# A minibinder on the helical face of a TetR-like domain

The binder covered a helical surface of a TetR-like C-terminal domain-containing protein from unclassified Roseburia, where aromatic and aliphatic side chains lay among charged ones.

Target sequence: MLIKITDDIMEEYRKRAEKLENDFFSYEAILLIFRYFKTYKKFILSVYKAGLAYIYLDLFDQELENHMGDMPYNDIHRYKVYFYSGALYNVFLKWLQNGMKEHPSAMASMVTEMLEQGAYPLA

The starting design was a 65-residue minibinder with three helices: SIEGMSDDEFGDAVLFAMAVRVILRMSIEQNKAVIKELKKEEQDPITKMIIELAKEEIAKKKAQQ

Structure prediction before any mutation:
Amino acid sequence: MLIKITDDIMEEYRKRAEKLENDFFSYEAILLIFRYFKTYKKFILSVYKAGLAYIYLDLFDQELENHMGDMPYNDIHRYKVYFYSGALYNVFLKWLQNGMKEHPSAMASMVTEMLEQGAYPLA
Amino acid sequence: SIEGMSDDEFGDAVLFAMAVRVILRMSIEQNKAVIKELKKEEQDPITKMIIELAKEEIAKKKAQQ
């Protein structure tokens, strides 16, 4: 069944990310977003135009939460995940809306440089 | 199985899985709204596949009502 297949794919993704440095905001992870999500541009923008962008963001946040497990209940810095996921999603949407003029690698480099400069506690 | 996939093939599979999960989470009316938006665009193979998946989900949810 399609649901089972997608669950298996997402479980394998979590295992691979756990083996790596647990860095969902690495250059490689961000490049993946720009390279492959442009293939789904029409779907992503159609969901946005229908007023449903929150569904995509919620699922993205859910996958990050599943990967990271339970965060410390009293650590306000647990919200960094949502701060960066929301910002990245918005930058990605604008890039799609503006016609994907920049190459995915240039976008990933810009985002990664910005995160390194402003996100030192995450590194 | 997903064992033996290249990193690029696996990346494509993950993005497909995310699109399916969005469709599954949407109601009948939400899927209809997204199909309406998609049909305004040129119908490449990915767009055609997504429309068919969304239609299948609508049919499944109607059968459950």

Nothing here was measured; all structures and binding effects were computed. Each variant carried mutations in the binder and was compared with the template, the best design up to that point.

## Helices 1 and 2 around target Y40 and F43

The first variant was A19->N + L38->N. A19, in helix 1, had touched target Y40 and F43, while L38, in helix 2, had lain against target K42, F43 and S46. Predicted affinity was much lower, and no reliable binding pose emerged. Polar amides probably covered F43 poorly, although either mutation could have been responsible.

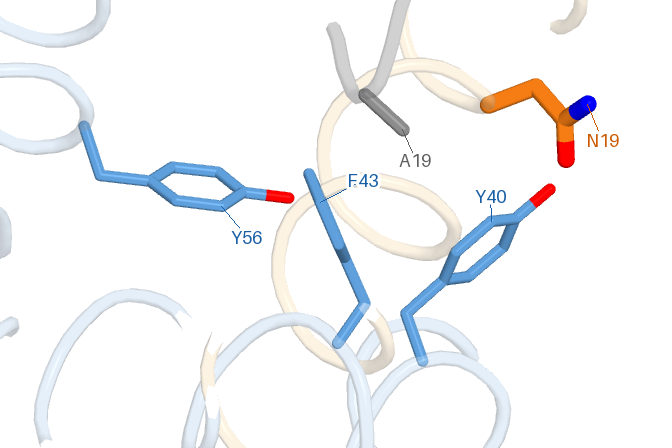
A19->N overlaid on the template's pose near target Y40, F43 and Y56, with the old side chain gray, the new one orange and target residues blue. The close-ups each come from a single predicted structure, whose polar contacts are dashed; the text goes by what most predictions agree on, which may be fewer bonds.

L15->M + L38->F changed the same helix 2 leucine and one in helix 1 that had contacted target Y36, F37 and Y40. This variant was expected to be a weaker binder. M15 traded target F37 for R35, and F38 kept the leucine's partners. The lost contact or an awkwardly fitting ring might have explained the decline.

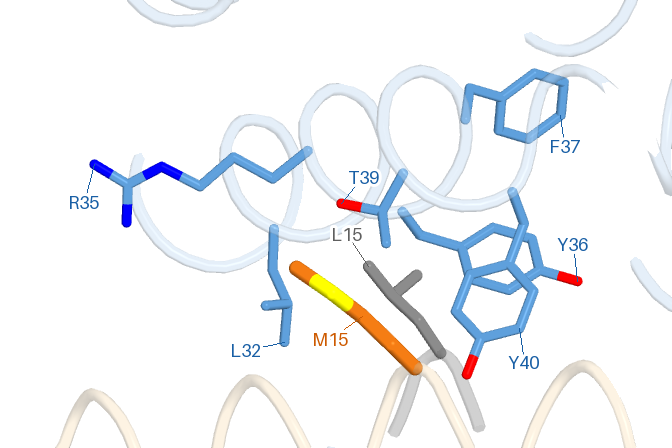
L15->M near target R35, Y36, F37 and Y40.

In D8->E + A19->I, the alanine beside target Y40 and F43 grew, as did a helix 1 aspartate that had formed a salt bridge with target R35 and a hydrogen bond with Y36. Predicted affinity was essentially unchanged. E8 kept the hydrogen bond but lost the bridge, while I19 additionally reached target F37. Gain and loss may have cancelled.

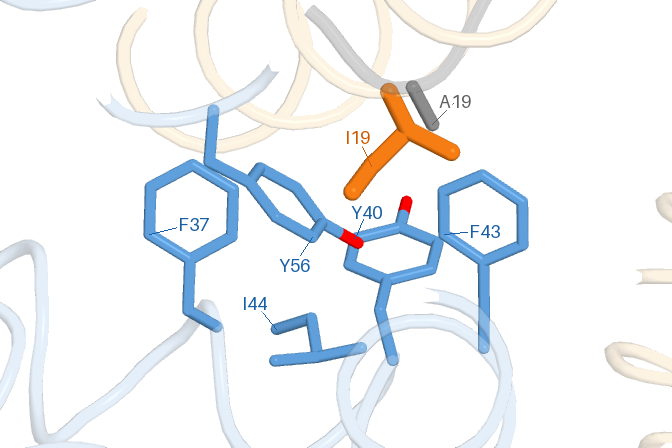
A19->I near target F37, Y40 and F43.

L15->V + I50->Y altered the leucine on target Y36, F37 and Y40, and a helix 3 isoleucine on target Y40 and F43. The variant was expected to bind about as well as the template. V15 no longer reached F37, and Y50 touched only Y40, suggesting that neither lost contact was essential.

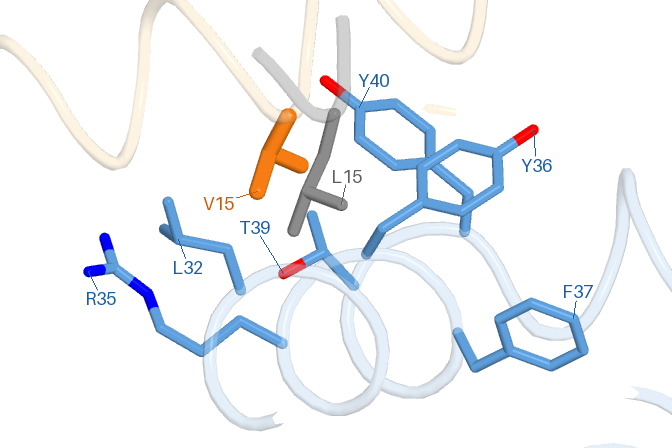
L15->V near target Y36, F37 and Y40.

L15->R + A19->L replaced both helix 1 residues that had rested on target Y40. This variant was expected to be a stronger binder and became the template. R15 lay along target L32, R35 and Y36 and hydrogen-bonded to T39, while L19 stayed on Y40 and F43. Binder M18 gained target L32 and Y36, and binder M26 gained F43. Arginine's long stem and polar tip plausibly suited this mixed surface, and leucine offered more nonpolar area than alanine, but their contributions were not separated.

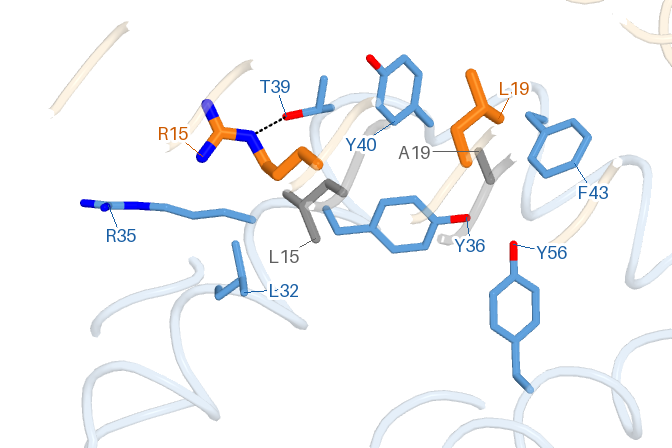
L15->R + A19->L near target L32, R35, Y36, T39, Y40 and F43.

## Helices 1 and 2 and their neighboring residues

R25->Q + L38->D involved a helix 1 arginine that had touched target L59 and hydrogen-bonded to Q62, and the leucine over target K42, F43 and S46. Predicted affinity fell sharply, with no dependable pose. Burying a carboxylate against F43 was a likely cost, echoing the earlier asparagine, though the shorter Q25 may have contributed.

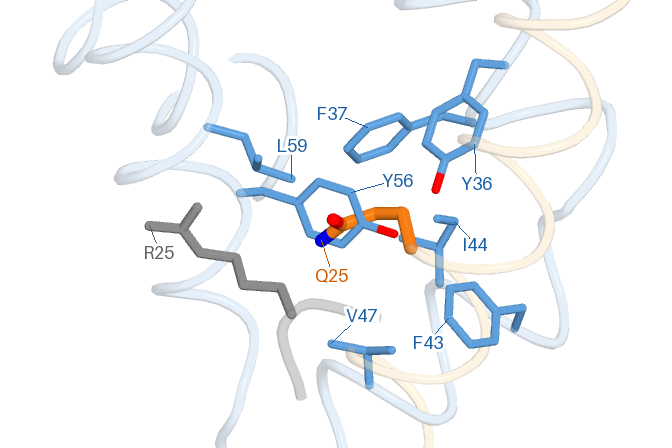
R25->Q overlaid on the template's pose, with target F43, Y56 and L59 among the residues shown.

L19->V + E37->D shortened the leucine on target Y40 and F43 and a helix 2 glutamate beside target S46, K49 and A50. The result was expected to be a weaker binder. V19 added target Y36, and D37 formed a hydrogen bond with S46 and a salt bridge with K49, but left A50. Binder R15 lost its bond to target T39, and binder M26 left I55. These mixed changes gave no clear explanation.

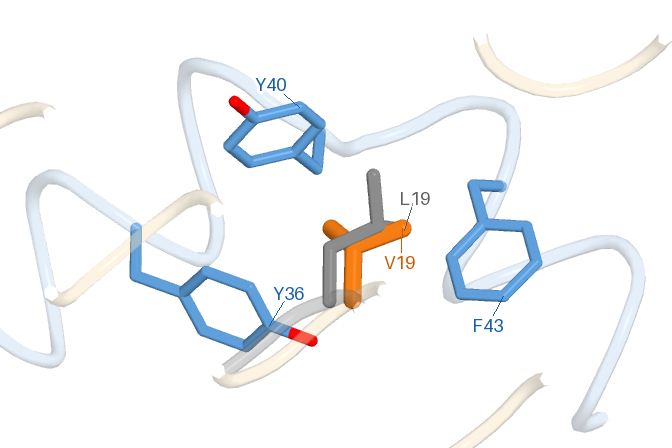
L19->V near target Y36, Y40 and F43.

I2->A + M18->Q changed an N-terminal loop residue that had touched target D8, I9 and E12, and a helix 1 methionine on target M10, L32 and Y36. Predicted affinity stayed level. A2 retained only E12, and Q18 kept M10 and Y36. Binder R15 again lost its bond to target T39, so that bond appeared dispensable.

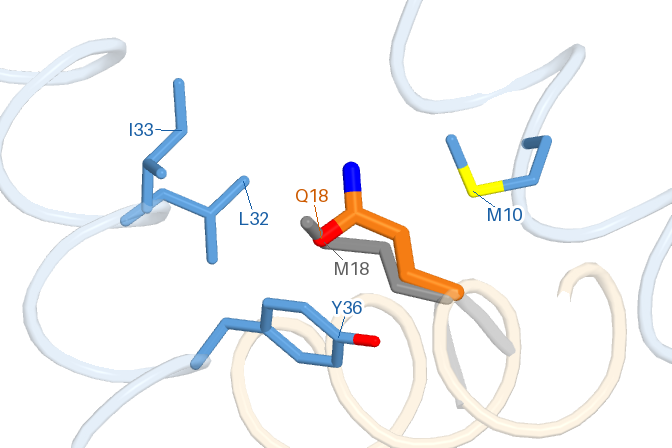
M18->Q near target M10, L32 and Y36.

In V14->T + E37->P, the helix 1 valine had nestled against target I9, Y13 and L32, and the glutamate against target S46, K49 and A50. The variant was expected to be a far weaker binder, and its placement was uncertain. Threonine brought a hydroxyl into a nonpolar patch, and proline may have disrupted helix 2; either could have sufficed.

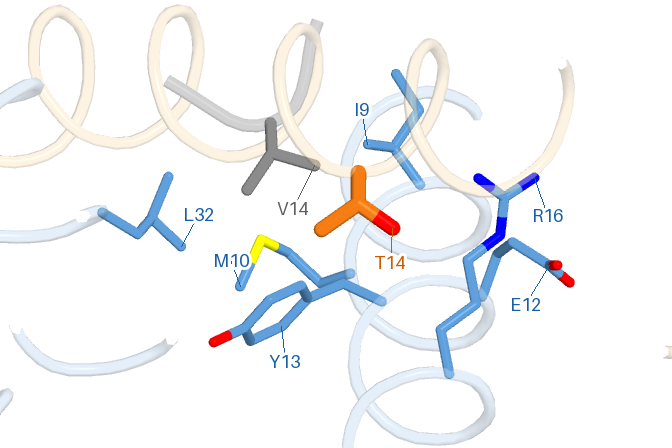
V14->T overlaid on the template's pose near target I9, Y13 and L32.

M26->A + L53->K replaced a loop methionine on target F43 and I55 and a helix 3 leucine that had only grazed target L2. Predicted affinity was far lower, and no convincing complex was modelled. Alanine may have left a gap at the interface, or lysine may have disturbed the binder's own packing.

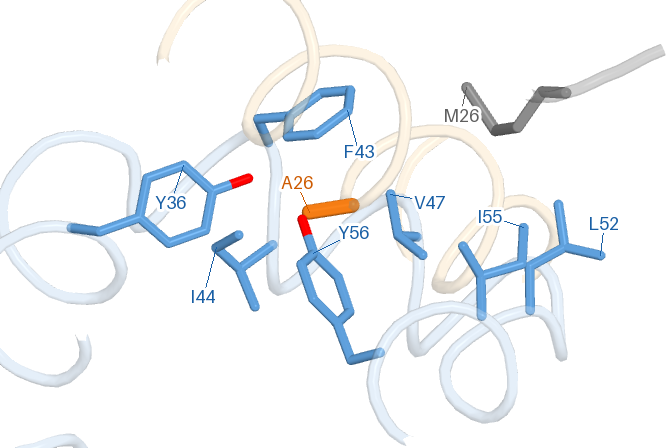
M26->A overlaid on the template's pose near target F43, V47, L52 and I55.

A17->V + L24->F enlarged helix 1 residues: the alanine had faced target T6, I9 and M10, and the leucine target I3. No appreciable change in affinity was predicted. V17 lost T6 and F24 made no consistent target contact, which suggested that the lost contacts mattered little.

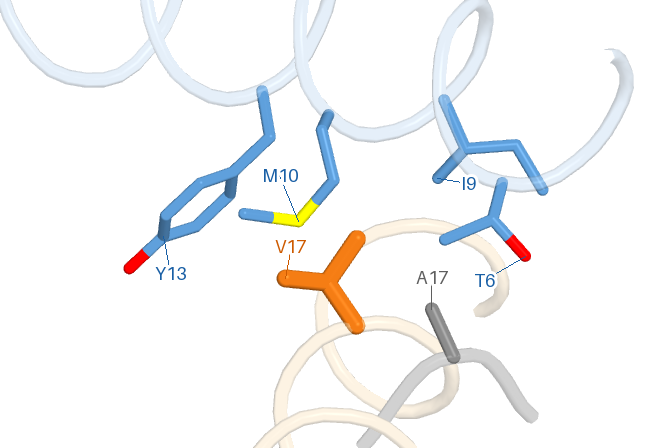
A17->V near target T6, I9 and M10.

Q30->L + E37->R fell within helix 2. Q30 had touched target L52 and hydrogen-bonded to Y54, and E37 had lain beside target S46, K49 and A50. This variant was expected to be a much weaker binder, and no trustworthy pose was found. Leucine could not supply the hydrogen bond, and arginine put a positive charge near K49, both plausible costs.

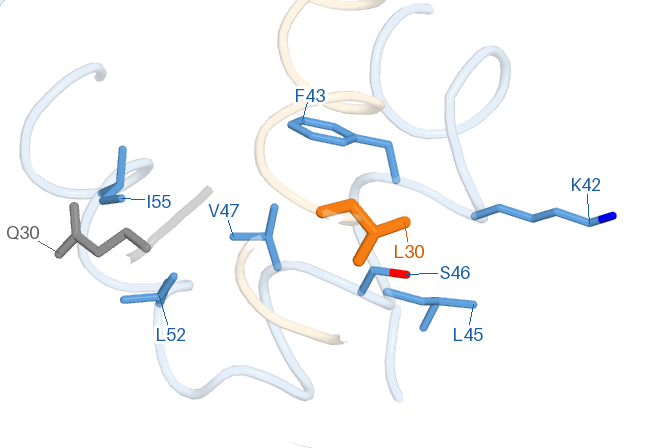
Q30->L overlaid on the template's pose near target V47, L52 and I55.

## Helix 1 and the loops at its ends

L19->N + R25->K altered the leucine on target Y40 and F43 and the arginine on target L59 and Q62. Predicted affinity held steady. N19 kept the leucine's partners and hydrogen-bonded to target Y36, while K25 retained only L59. A satisfied amide was apparently acceptable here, which cast suspicion on L38->N in the first variant, although the templates differed.

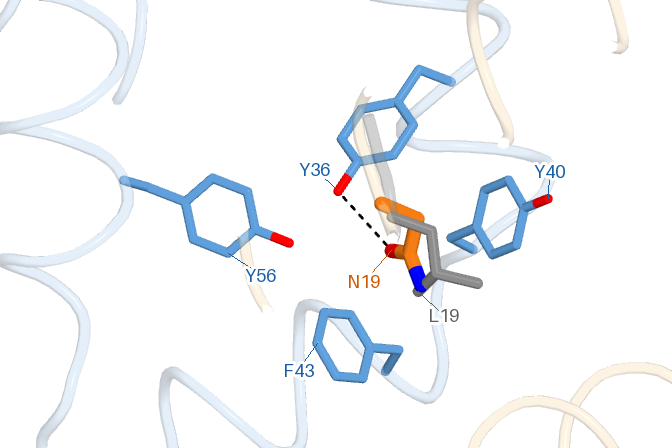
L19->N near target Y36, Y40 and F43.

L19->M + M26->F changed that leucine again, along with the methionine on target F43 and I55. The variant was expected to bind comparably to the template. M19 preserved the contacts with Y40 and F43, while F26 left F43 to cover target V47, L52 and I55. Nonpolar bulk of either shape seemed to serve at position 26.

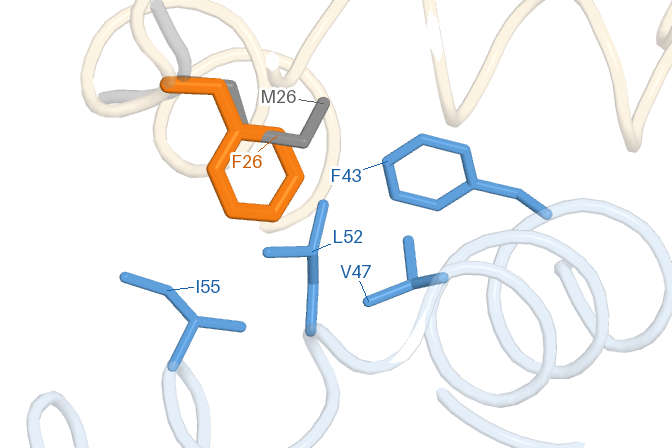
M26->F near target F43, V47, L52 and I55.

I2->N + F10->L replaced the loop isoleucine on target D8, I9 and E12 and a helix 1 phenylalanine on target E12, Y13 and R16. Predicted affinity was higher, and this variant became the template. N2 touched only E12, and L10 kept the ring's partners. Target R16 gained a hydrogen bond to the backbone of binder M5 and a salt bridge with binder D7. The smaller leucine may have made room for these, though neither mutation was tested alone.

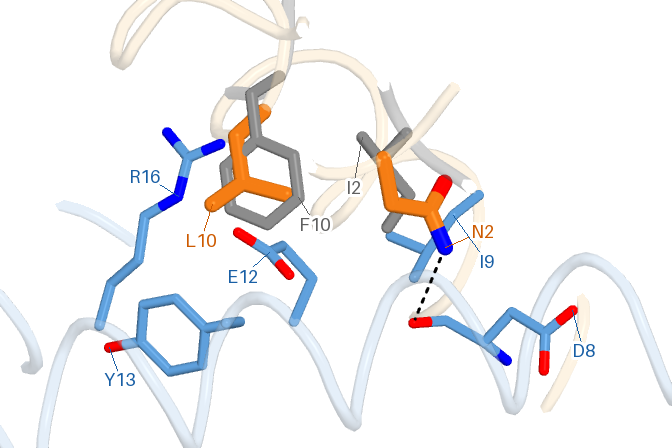
I2->N + F10->L near target D8, I9, E12, Y13 and R16.

R15->E + L19->F changed the arginine along target L32, R35 and Y36 and the leucine on target Y40 and F43. The variant was expected to be a considerably weaker binder. E15 shifted to hydrogen-bond with the backbone of target K38, T39 and Y40, while F19 kept the leucine's partners. Binder V14, M18 and R25 lost target L32, Y36 and L59, respectively. The charge reversal or the larger ring may have unseated helix 1.

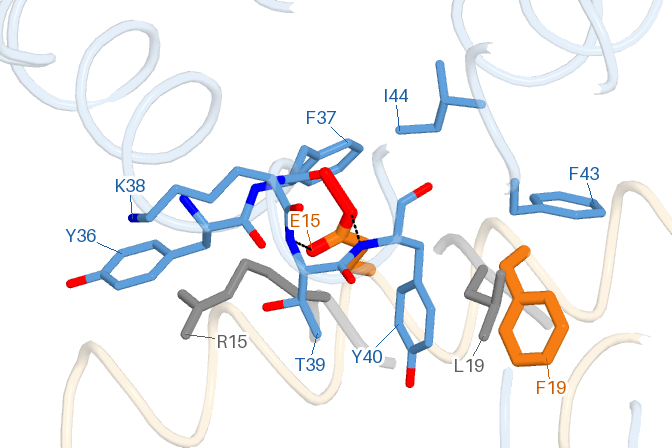
R15->E + L19->F near target Y36, K38, T39, Y40 and F43.

## The interface as a whole

The best design carried I2->N + F10->L + L15->R + A19->L. Its interface was confidently modelled, and its predicted affinity was much higher than that of the starting design.

Final sequence: SNEGMSDDELGDAVRFAMLVRVILRMSIEQNKAVIKELKKEEQDPITKMIIELAKEEIAKKKAQQ

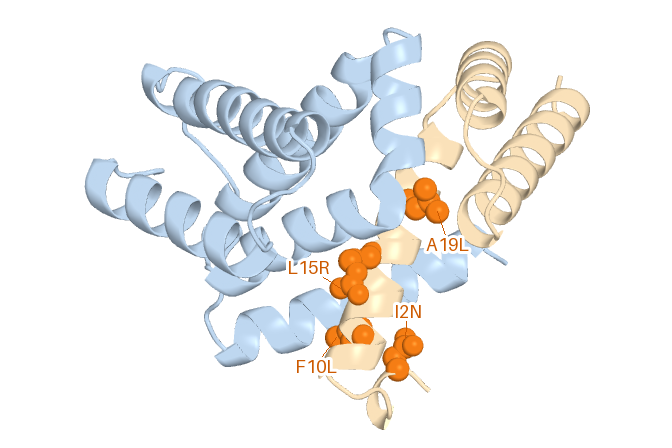
The final complex, with the target pale blue, the binder pale orange and side chains that differ from the start as orange spheres.

Because mutations came in pairs, the preferences at single positions remained inferences. The predictions favored nonpolar coverage of target Y40 and F43 by binder L19, V22, I23, M26, V34, L38 and I50. Leucine looked safest at binder position 38, where every replacement accompanied lower predicted affinity. Position 26 appeared to need nonpolar bulk, while position 19 also accepted isoleucine, methionine or a hydrogen-bonded asparagine.

Elsewhere, the predictions favored binder R15 along target Y36, V14 against target I9 and Y13, and L10 with a small polar N2, leaving binder D7 paired with target R16. They also supported keeping binder Q30 bonded to target Y54 and binder E37 beside target K49. They argued against binders with a polar residue at 38, proline or arginine at 37, glutamate at 15 combined with phenylalanine at 19, or alanine at 26 combined with lysine at 53.